User: What surface does this nanobody cover on its target, the arsenite efflux transporter metallochaperone ArsD from Halanaerobiales?

Target: MEKIKISVYEPPMCCSSGVCGPDVDDQLVEFSQTVKKLKEEGYTVERNSMNHNPFAFQNNQAVLSQVNDSGTENLPIIEINGEILTIGEYASYEEIKAAADKI

Starting nanobody: QVQLQESGGGLVQPGGSLRLSCAASGFTSEPSTLSWVRQAPGEGREWVSGIDWDDGDTDYADSVKGRFTIARDNVKNTLYLLMDSLKSDDTAVYYCAKYVWILSGGRLILPASWGQGTQVTVSS

Modelled complex:
């Protein structure tokens, strides 16, 4: 069975955990837990923020087109095996798992 | 014109350490990200680490997290990669890359400059 790769493209951020100083981003906290669970289950999960890994954006024409057309408003973008799952929102564990099961 | 020159590569035994440097010239005030990207023989380029040049915030590929440290010197305009606990899988040409991104409502323009690379070989 081929490994499923989940790629996440995120706007500029100071940290991915959702806890940056006094502010807590519940959506990012939940997504960090989702990523941890997926990695524990053997999925490859790559998170690429624009201010740390623009190389990943440059090498993904579909994602780069979304950013160049509408800016960071279309981020985050989540792909599974190179196909876009969501645009402008983080997917839940259940959504990602359901999409991965259909491959 | 941004120019990037890497140095510090070499031959090292497994478990060893190296420090790579990337001297950058032609620095501008635009938002930029400096990165290390490596390429092993016969393989594609793999992002290793990046630093947001404006606030110093850093990130790493999972394969190097805990072993590599990216750092900057804003006075010398020099990017560093301190590599510890080197493994044979780390053998590659290491490139320094600078991305300048211009945001107007989030629109990204990605002019990028690449260095010539420095060879790191981890072999017993």
């Amino acid at each position: 069975m081929e490994k499923i790769k989940i790629s996440v493209y995120e706007p500029p951020m100071c940290c991915s955990s959702g806890v940056c100083g006094p502010d807590v981003d519940d959506q990012l906290v939940e997504f960090s837990q989702t990523v941890k669970k997926l990695k524990e289950e053997g999925y490859t999960v790559e998170r690429n923020s624009m201010n740390h890994n623009p190389f990943a954006f440059q090498n993904n024409q579909a994602v780069l087109s979304q950013v160049n057309d509408s800016g960071t408003e279309n981020l985050p973008i989540i792909e599974i095996n190179g196909e876009i799952l969501t645009i402008g929102e983080y997917a839940s564990y259940e959504e990602i798992k359901a999409a991965a099961d259909k491959i | 014109q941004v120019q990037l020159q890497e140095s510090g590569g070499g031959l090292v035994q497994p478990g060893g350490s190296l420090r790579l440097s990337c001297a950058a010239s032609g620095f501008t005030s635009e938002p930029s990200t400096l990165s290390w990207v490596r390429q092993a023989p016969g393989e594609g380029r793999e992002w290793v680490s990046g630093i947001d040049w404006d606030d110093g915030d850093t990130d790493y590929a999972d394969s190097v997290k805990g072993r590599f440290t990216i750092a900057r010197d804003n006075v010398k305009n020099t990017l560093y990669l301190l590599m510890d606990s080197l493994k044979s899988d780390d053998t590659a040409v290491y490139y320094c890359a600078k991305y300048v991104w211009i945001l107007s409502g989030g629109r990204l323009i990605l002019p990028a400059s690449w260095g010539q690379g420095t060879q790191v070989t981890v072999s017993s």

Expert: It covers the target's loop from M50 to N53 and the helical surface that follows, including P54, F55, Q58, V67 and N68. The binder's CDR1 and CDR2 meet the loop, its framework surrounds target F55, and CDR3 reaches across the helices. Every structure and outcome here is a computed prediction, not a laboratory measurement. Numbering runs sequentially along each chain, without an antibody scheme.

User: What happens when the binder takes W101Q and L110V?

Expert: The mutant ranks far worse, so the starting design remains the incumbent, the best so far. In CDR3, W101 lies against target P12 and N51, and L110 against target Q58. Both swaps remove nonpolar surface, a plausible cost, but the mutant cannot be placed reliably enough to read new contacts.

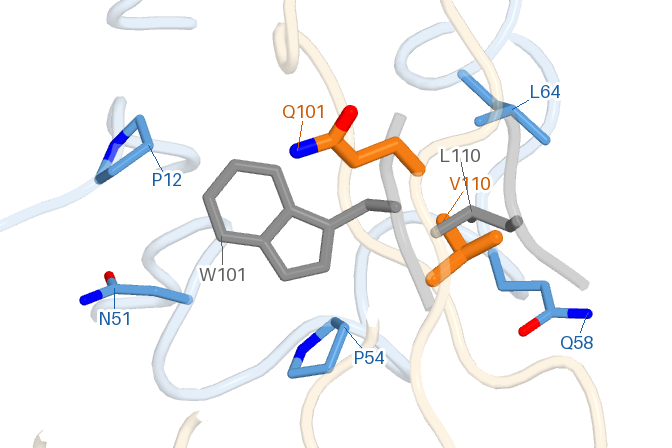
W101Q and L110V near target P12, N51 and Q58, with old side chains gray, new ones orange and target residues blue. In every panel, a dashed line is a polar contact in that particular model; the description keeps to bonds found in a majority of the models.

User: What about G50L, Y99K and I109L?

Expert: Predicted binding is greatly reduced, and the binding geometry becomes uncertain. Binder Y99 rests on target P54 and F55 and hydrogen-bonds to Q58, while binder G50 and I109 only graze the target. Lysine may suit that nonpolar patch poorly, though leucine at 50 could also crowd target H52.

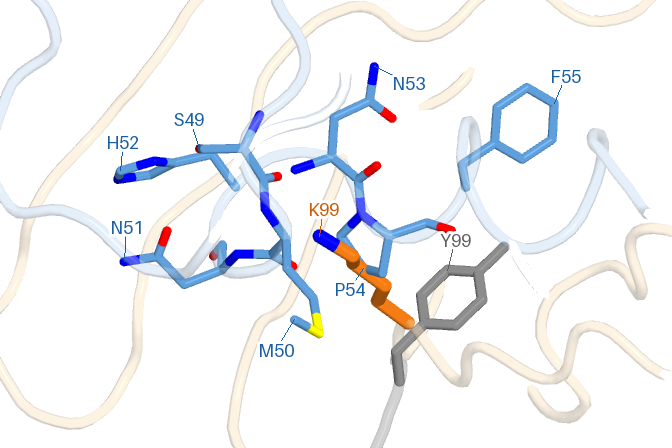
Y99K, overlaid on the earlier pose, near target P54 and F55.

User: And S35H, G106F and A112S?

Expert: They bring a large predicted loss. The original residues skim the target: S35 at H52, G106 at V67 and G71, and A112 at Q58. All three grow, so crowding is possible, but there is no dependable model of the complex to check.

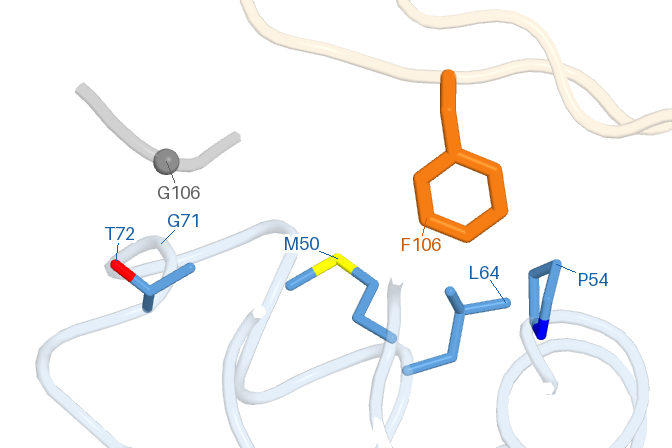
G106F, superimposed on the earlier pose, near target M50, L64 and G71.

User: How do D54S, Y99F and G106F fare?

Expert: This mutant ranks better and becomes the incumbent. Binder F99 keeps its ring on target P54 and F55 but lacks the hydroxyl that bonded to Q58, suggesting that bond is dispensable. Binder F106 brushes target V67 through S70, and position 54 makes no lasting contact before or after. No single swap can claim the gain.

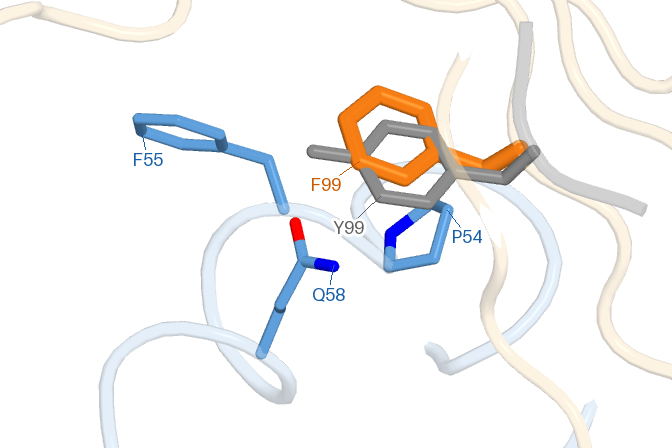
Y99F beside target P54, F55 and Q58.

User: What do G56D and F106G do?

Expert: Predicted affinity falls, and neither is kept. Binder position 56 stays off the target, while 106 only skirts target V67 through S70 with or without its ring. The contacts leave this loss unexplained.

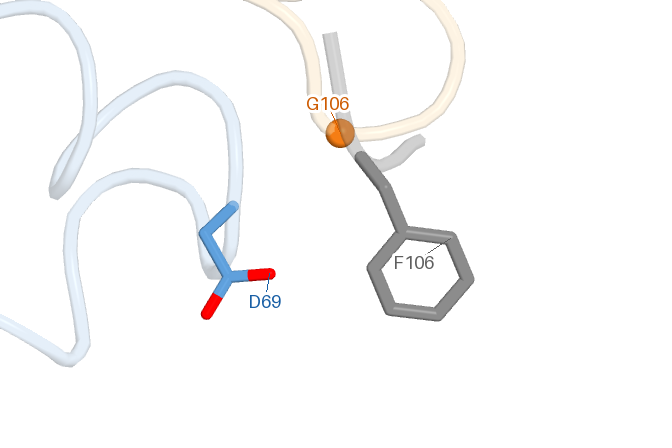
F106G near target D69.

User: How about W101A with L110I?

Expert: The pair is expected to reduce affinity sharply, and no trustworthy pose emerges. Alanine removes the ring that meets target P12 and N51. Isoleucine moves the branch in a side chain that, in the incumbent, fits against target P54, F57 and L64. Either could loosen CDR3's packing.

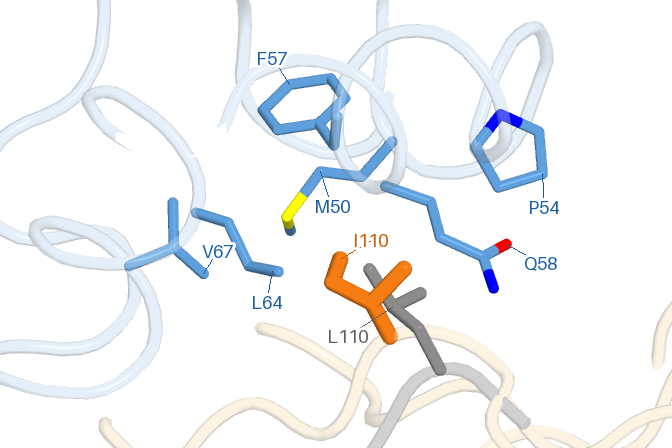
L110I among target P54, F57, Q58 and L64.

User: And W101F with F106R?

Expert: That mutant ranks worse. The smaller ring at 101 shifts from target P12 and N51 to M50 and P54, while binder L103 loses target M50. Binder R106 forms a salt bridge with target E73, but this new charge pair apparently does not offset the other changes.

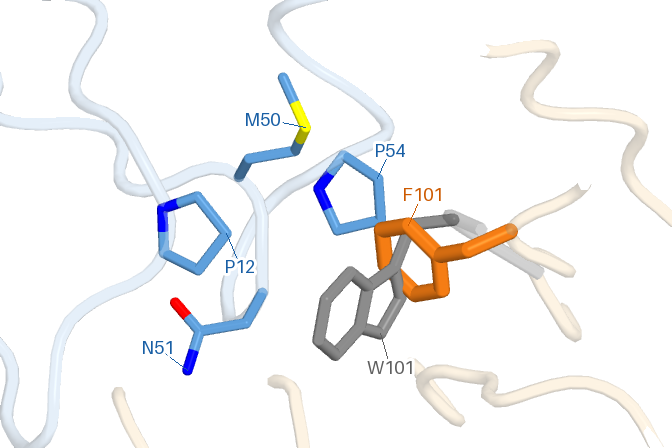
W101F with target P12, M50, N51 and P54.

User: What comes of D59S and F99T?

Expert: Predicted affinity falls steeply, leaving the binder without a reliable placement. In the incumbent, D59 in CDR2 sits against target S16 and H52, and F99 covers target P54 and F55. The shorter replacements may fail to reach those partners.

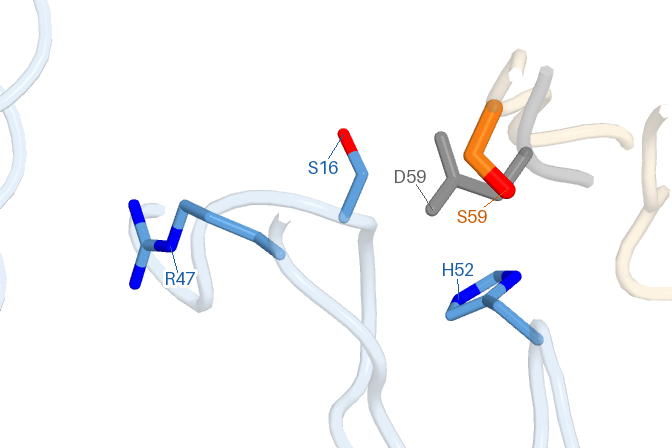
D59S near target S16, R47 and H52.

User: What about F99Y and L110F?

Expert: Predicted binding is reduced. Binder Y99 restores the hydrogen bond to target Q58, but F110 merely grazes that residue, giving up leucine's contacts with target P54, F57 and L64. A rigid ring may fit that spot poorly, although the swaps are not separated here.

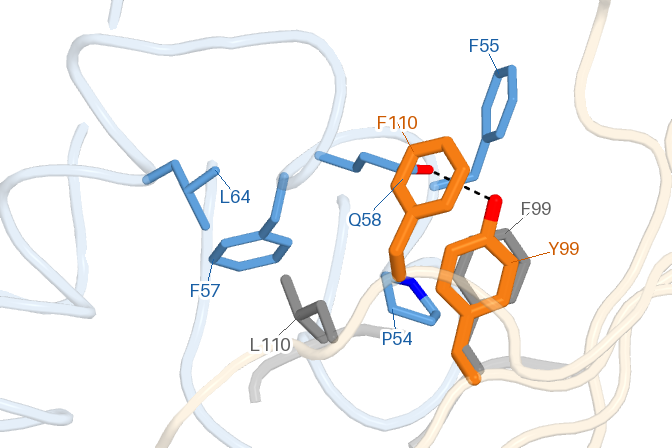
F99Y and L110F beside target P54, F55, F57, Q58 and L64.

User: How does the mutant with D57E, F99M and A112S do?

Expert: It ranks far worse, with its pose unresolved. Binder D57 hydrogen-bonds to target H52 and the C15 backbone, a geometry that longer glutamate might upset. Methionine is nonpolar but offers target P54 and F55 no flat ring. Binder A112 has only a glancing contact with target Q58 to lose.

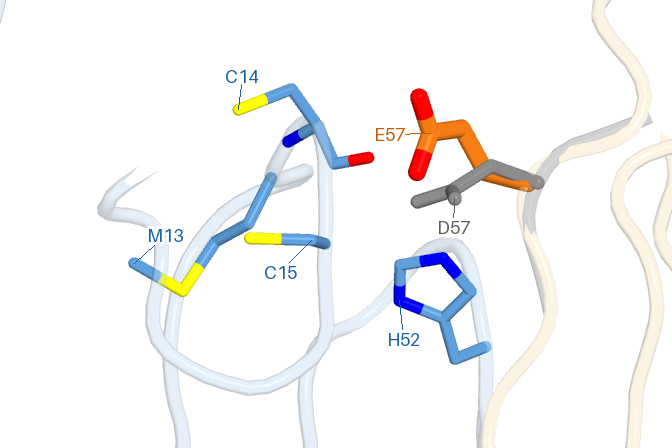
D57E, overlaid on the earlier pose, near target C14, C15 and H52.

User: And D59N with F99V?

Expert: The result is a large predicted loss, with no credible complex to inspect. Asparagine keeps the size of binder D59 but removes its charge beside target H52. Valine probably cannot span target P54 and F55, in keeping with the other nonaromatic swaps at 99, though each comes with additional changes.

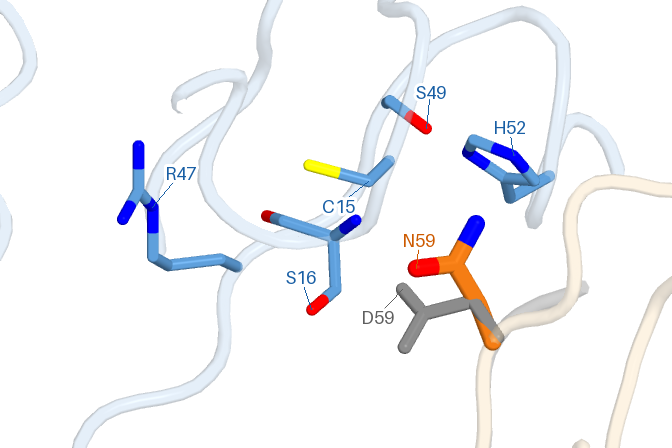
D59N, placed on the earlier pose, near target S16, R47 and H52.

User: What about G56D with F99Y?

Expert: These are expected to reduce affinity. Binder Y99 keeps the ring contacts and adds a hydrogen bond to target Q58, while D56 has no steady partner. Elsewhere, binder D57, D59 and L103 lose contacts with target C15, S16 and M50 respectively, which may outweigh that bond.

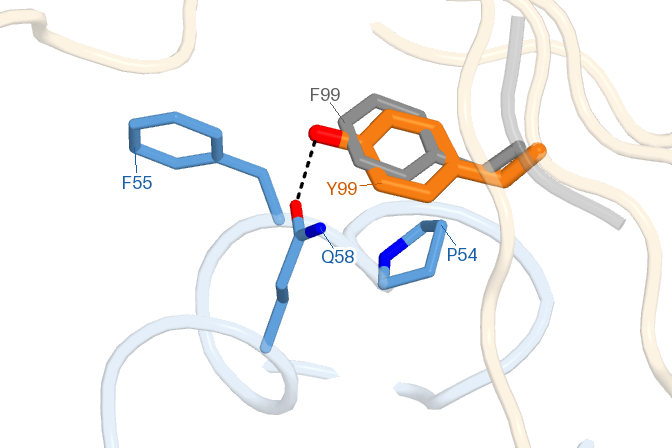
F99Y with target P54, F55 and Q58.

User: And G56D with P111T?

Expert: Predicted affinity rises greatly, and both swaps enter the incumbent. Neither position holds the target directly, before or after. However, binder W101 leaves target P12, settles against P54 and F57, and hydrogen-bonds to the M50 backbone. Removing proline may let CDR3 seat its tryptophan on this nonpolar patch. G56D also appears in two losing mutants, which points toward P111T without isolating it.

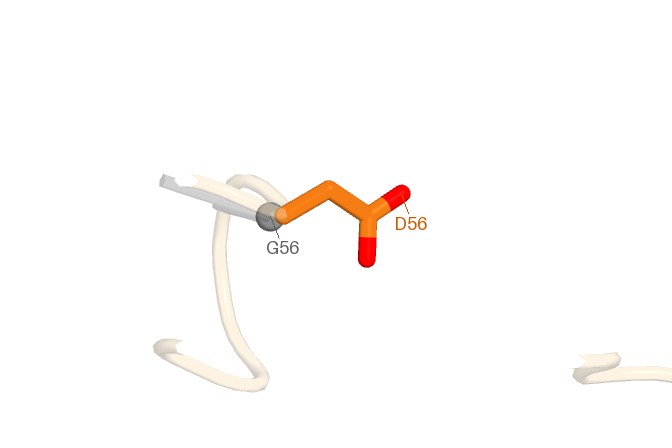
G56D, with no target residue close enough to draw.

User: What do D57Y and L108R do?

Expert: They give a predicted loss. Binder Y57 still touches target H52 but loses aspartate's hydrogen bond to it. Binder L108 lies on target V67, its backbone bonded to N68, whereas arginine moves to target M50 and G71. Both swaps give up hydrogen bonds that probably help position the loops.

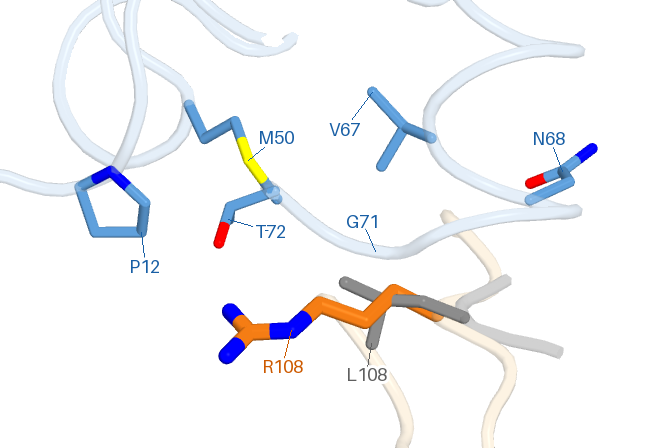
L108R near target M50, V67, N68 and G71.

User: How about F99Y and I109V?

Expert: Predicted binding is essentially unchanged, so the incumbent stays. Binder Y99 again bonds to target Q58 while covering P54 and F55, and either residue at 109 only brushes target N68. The hydroxyl seems to add little to what the ring provides.

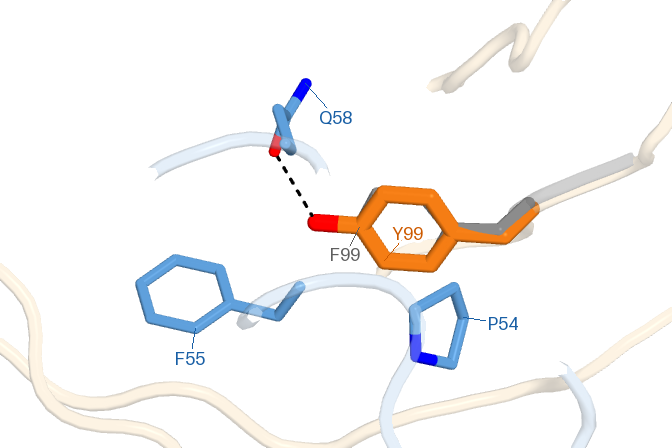
F99Y next to target P54, F55 and Q58.

User: What happens with T33S and W101Y?

Expert: Predicted binding is much reduced. Binder W101 spans target M50, P54, F57, L64 and V67; tyrosine reaches only M50 and N51 and loses the bond to the M50 backbone. In CDR1, S33 keeps threonine's bond to the target N51 backbone but no longer nestles against N51 and H52. Binder R107 also lets go of target N68 and D69. Both smaller side chains appear to underfill their sites.

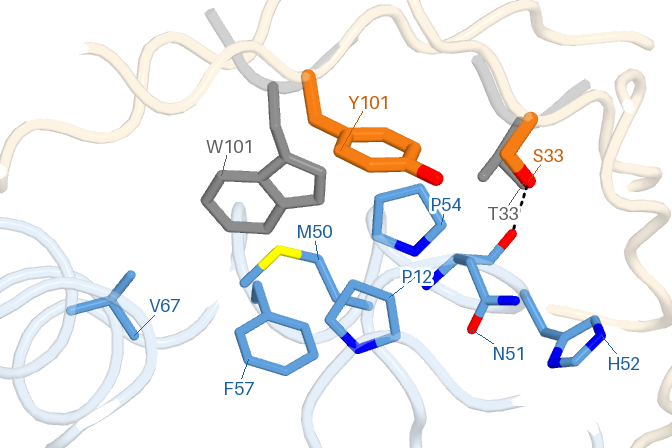
T33S and W101Y with target M50, N51, H52, P54 and F57.

User: And S29Y with W53T?

Expert: Predicted binding is improved, making this mutant the incumbent. Binder positions 29 in CDR1 and 53 in CDR2 have no persistent target contact in either form. An effect on loop shape is conceivable, but the contacts do not explain the gain.

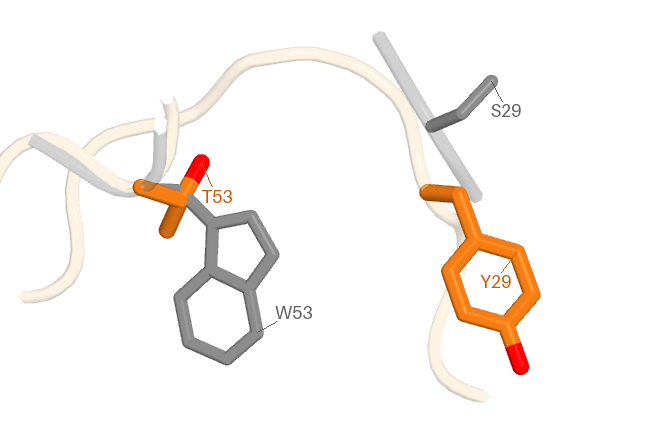
S29Y and W53T, with no target residue near enough to show.

User: What about D57M and L110Q?

Expert: This mutant ranks far worse. Methionine loses the hydrogen bond to target H52. Binder Q110 still touches target P54 and adds bonds to its backbone and to Q58, while binder W47 comes off target F55. The new bonds may not repay the cost of stripping water from glutamine, though either swap could be responsible.

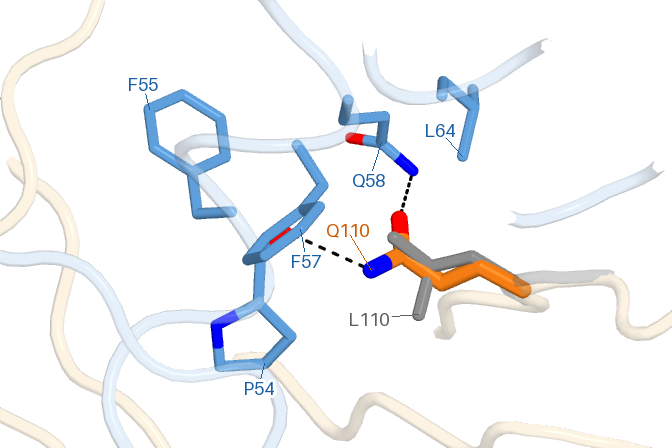
L110Q among target P54, F55, F57 and Q58.

User: How do D59Y and I109S fare?

Expert: Predicted affinity falls, and the incumbent holds. Where binder D59 simply leans on target H52, tyrosine hydrogen-bonds to it and reaches C15. Yet binder D57 loses its own bond to that histidine, and T33 loses packing against target N51 and H52, so the ring may displace its neighbours. Position 109 still only skims target N68.

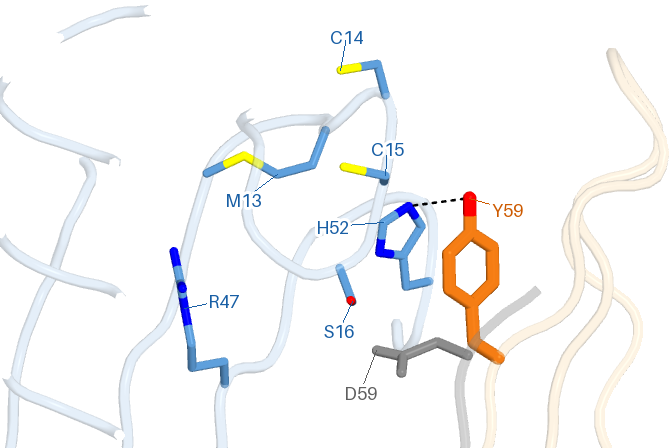
D59Y near target C15, S16 and H52.

User: Which design is best overall?

Expert: The incumbent carrying S29Y, W53T, D54S, G56D, Y99F, G106F and P111T ranks far better than the start, and its interface is predicted with confidence.

Its sequence: QVQLQESGGGLVQPGGSLRLSCAASGFTYEPSTLSWVRQAPGEGREWVSGIDTSDDDTDYADSVKGRFTIARDNVKNTLYLLMDSLKSDDTAVYYCAKFVWILSGFRLILTASWGQGTQVTVSS

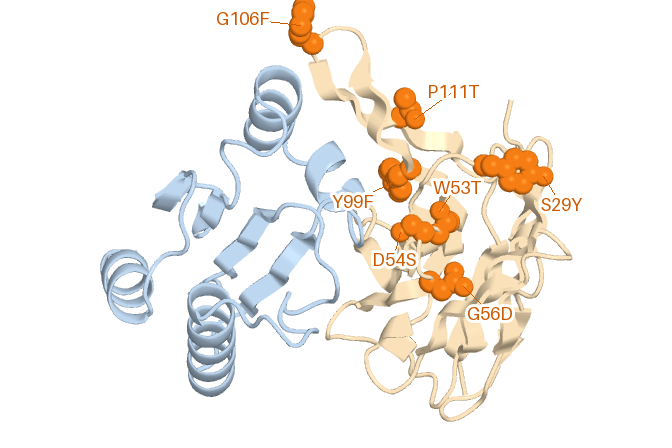
The whole final complex, with the target pale blue, the binder pale orange and side chains that differ from the start as orange spheres.

User: What does this target want from a binder?

Expert: The predictions favor broad nonpolar cover from CDR3. That means tryptophan at 101 across target M50, P54, F57, L64 and V67, phenylalanine or tyrosine at 99 on target P54 and F55, and leucines at 108 and 110 on target V67 and P54 respectively. Framework V37, R45, W47 and W114 enclose target F55, though no mutant varies them.

Around that core, they favor compact polar residues facing the target's N51 and H52: threonine at binder 33 and aspartates at 52, 57 and 59, with 52 untested. Binder D62 and R107, also unvaried, form salt bridges with target K39 and D69.

They disfavor losing the ring at 99, shrinking 101, replacing either leucine, or putting bulky residues beside target H52, all inferred from swaps made in combination. An added hydrogen bond or salt bridge brings no predicted gain in mutants that also lose existing packing. Positions off the interface deserve attention too, since the largest predicted gain comes from swaps that make no steady contact themselves.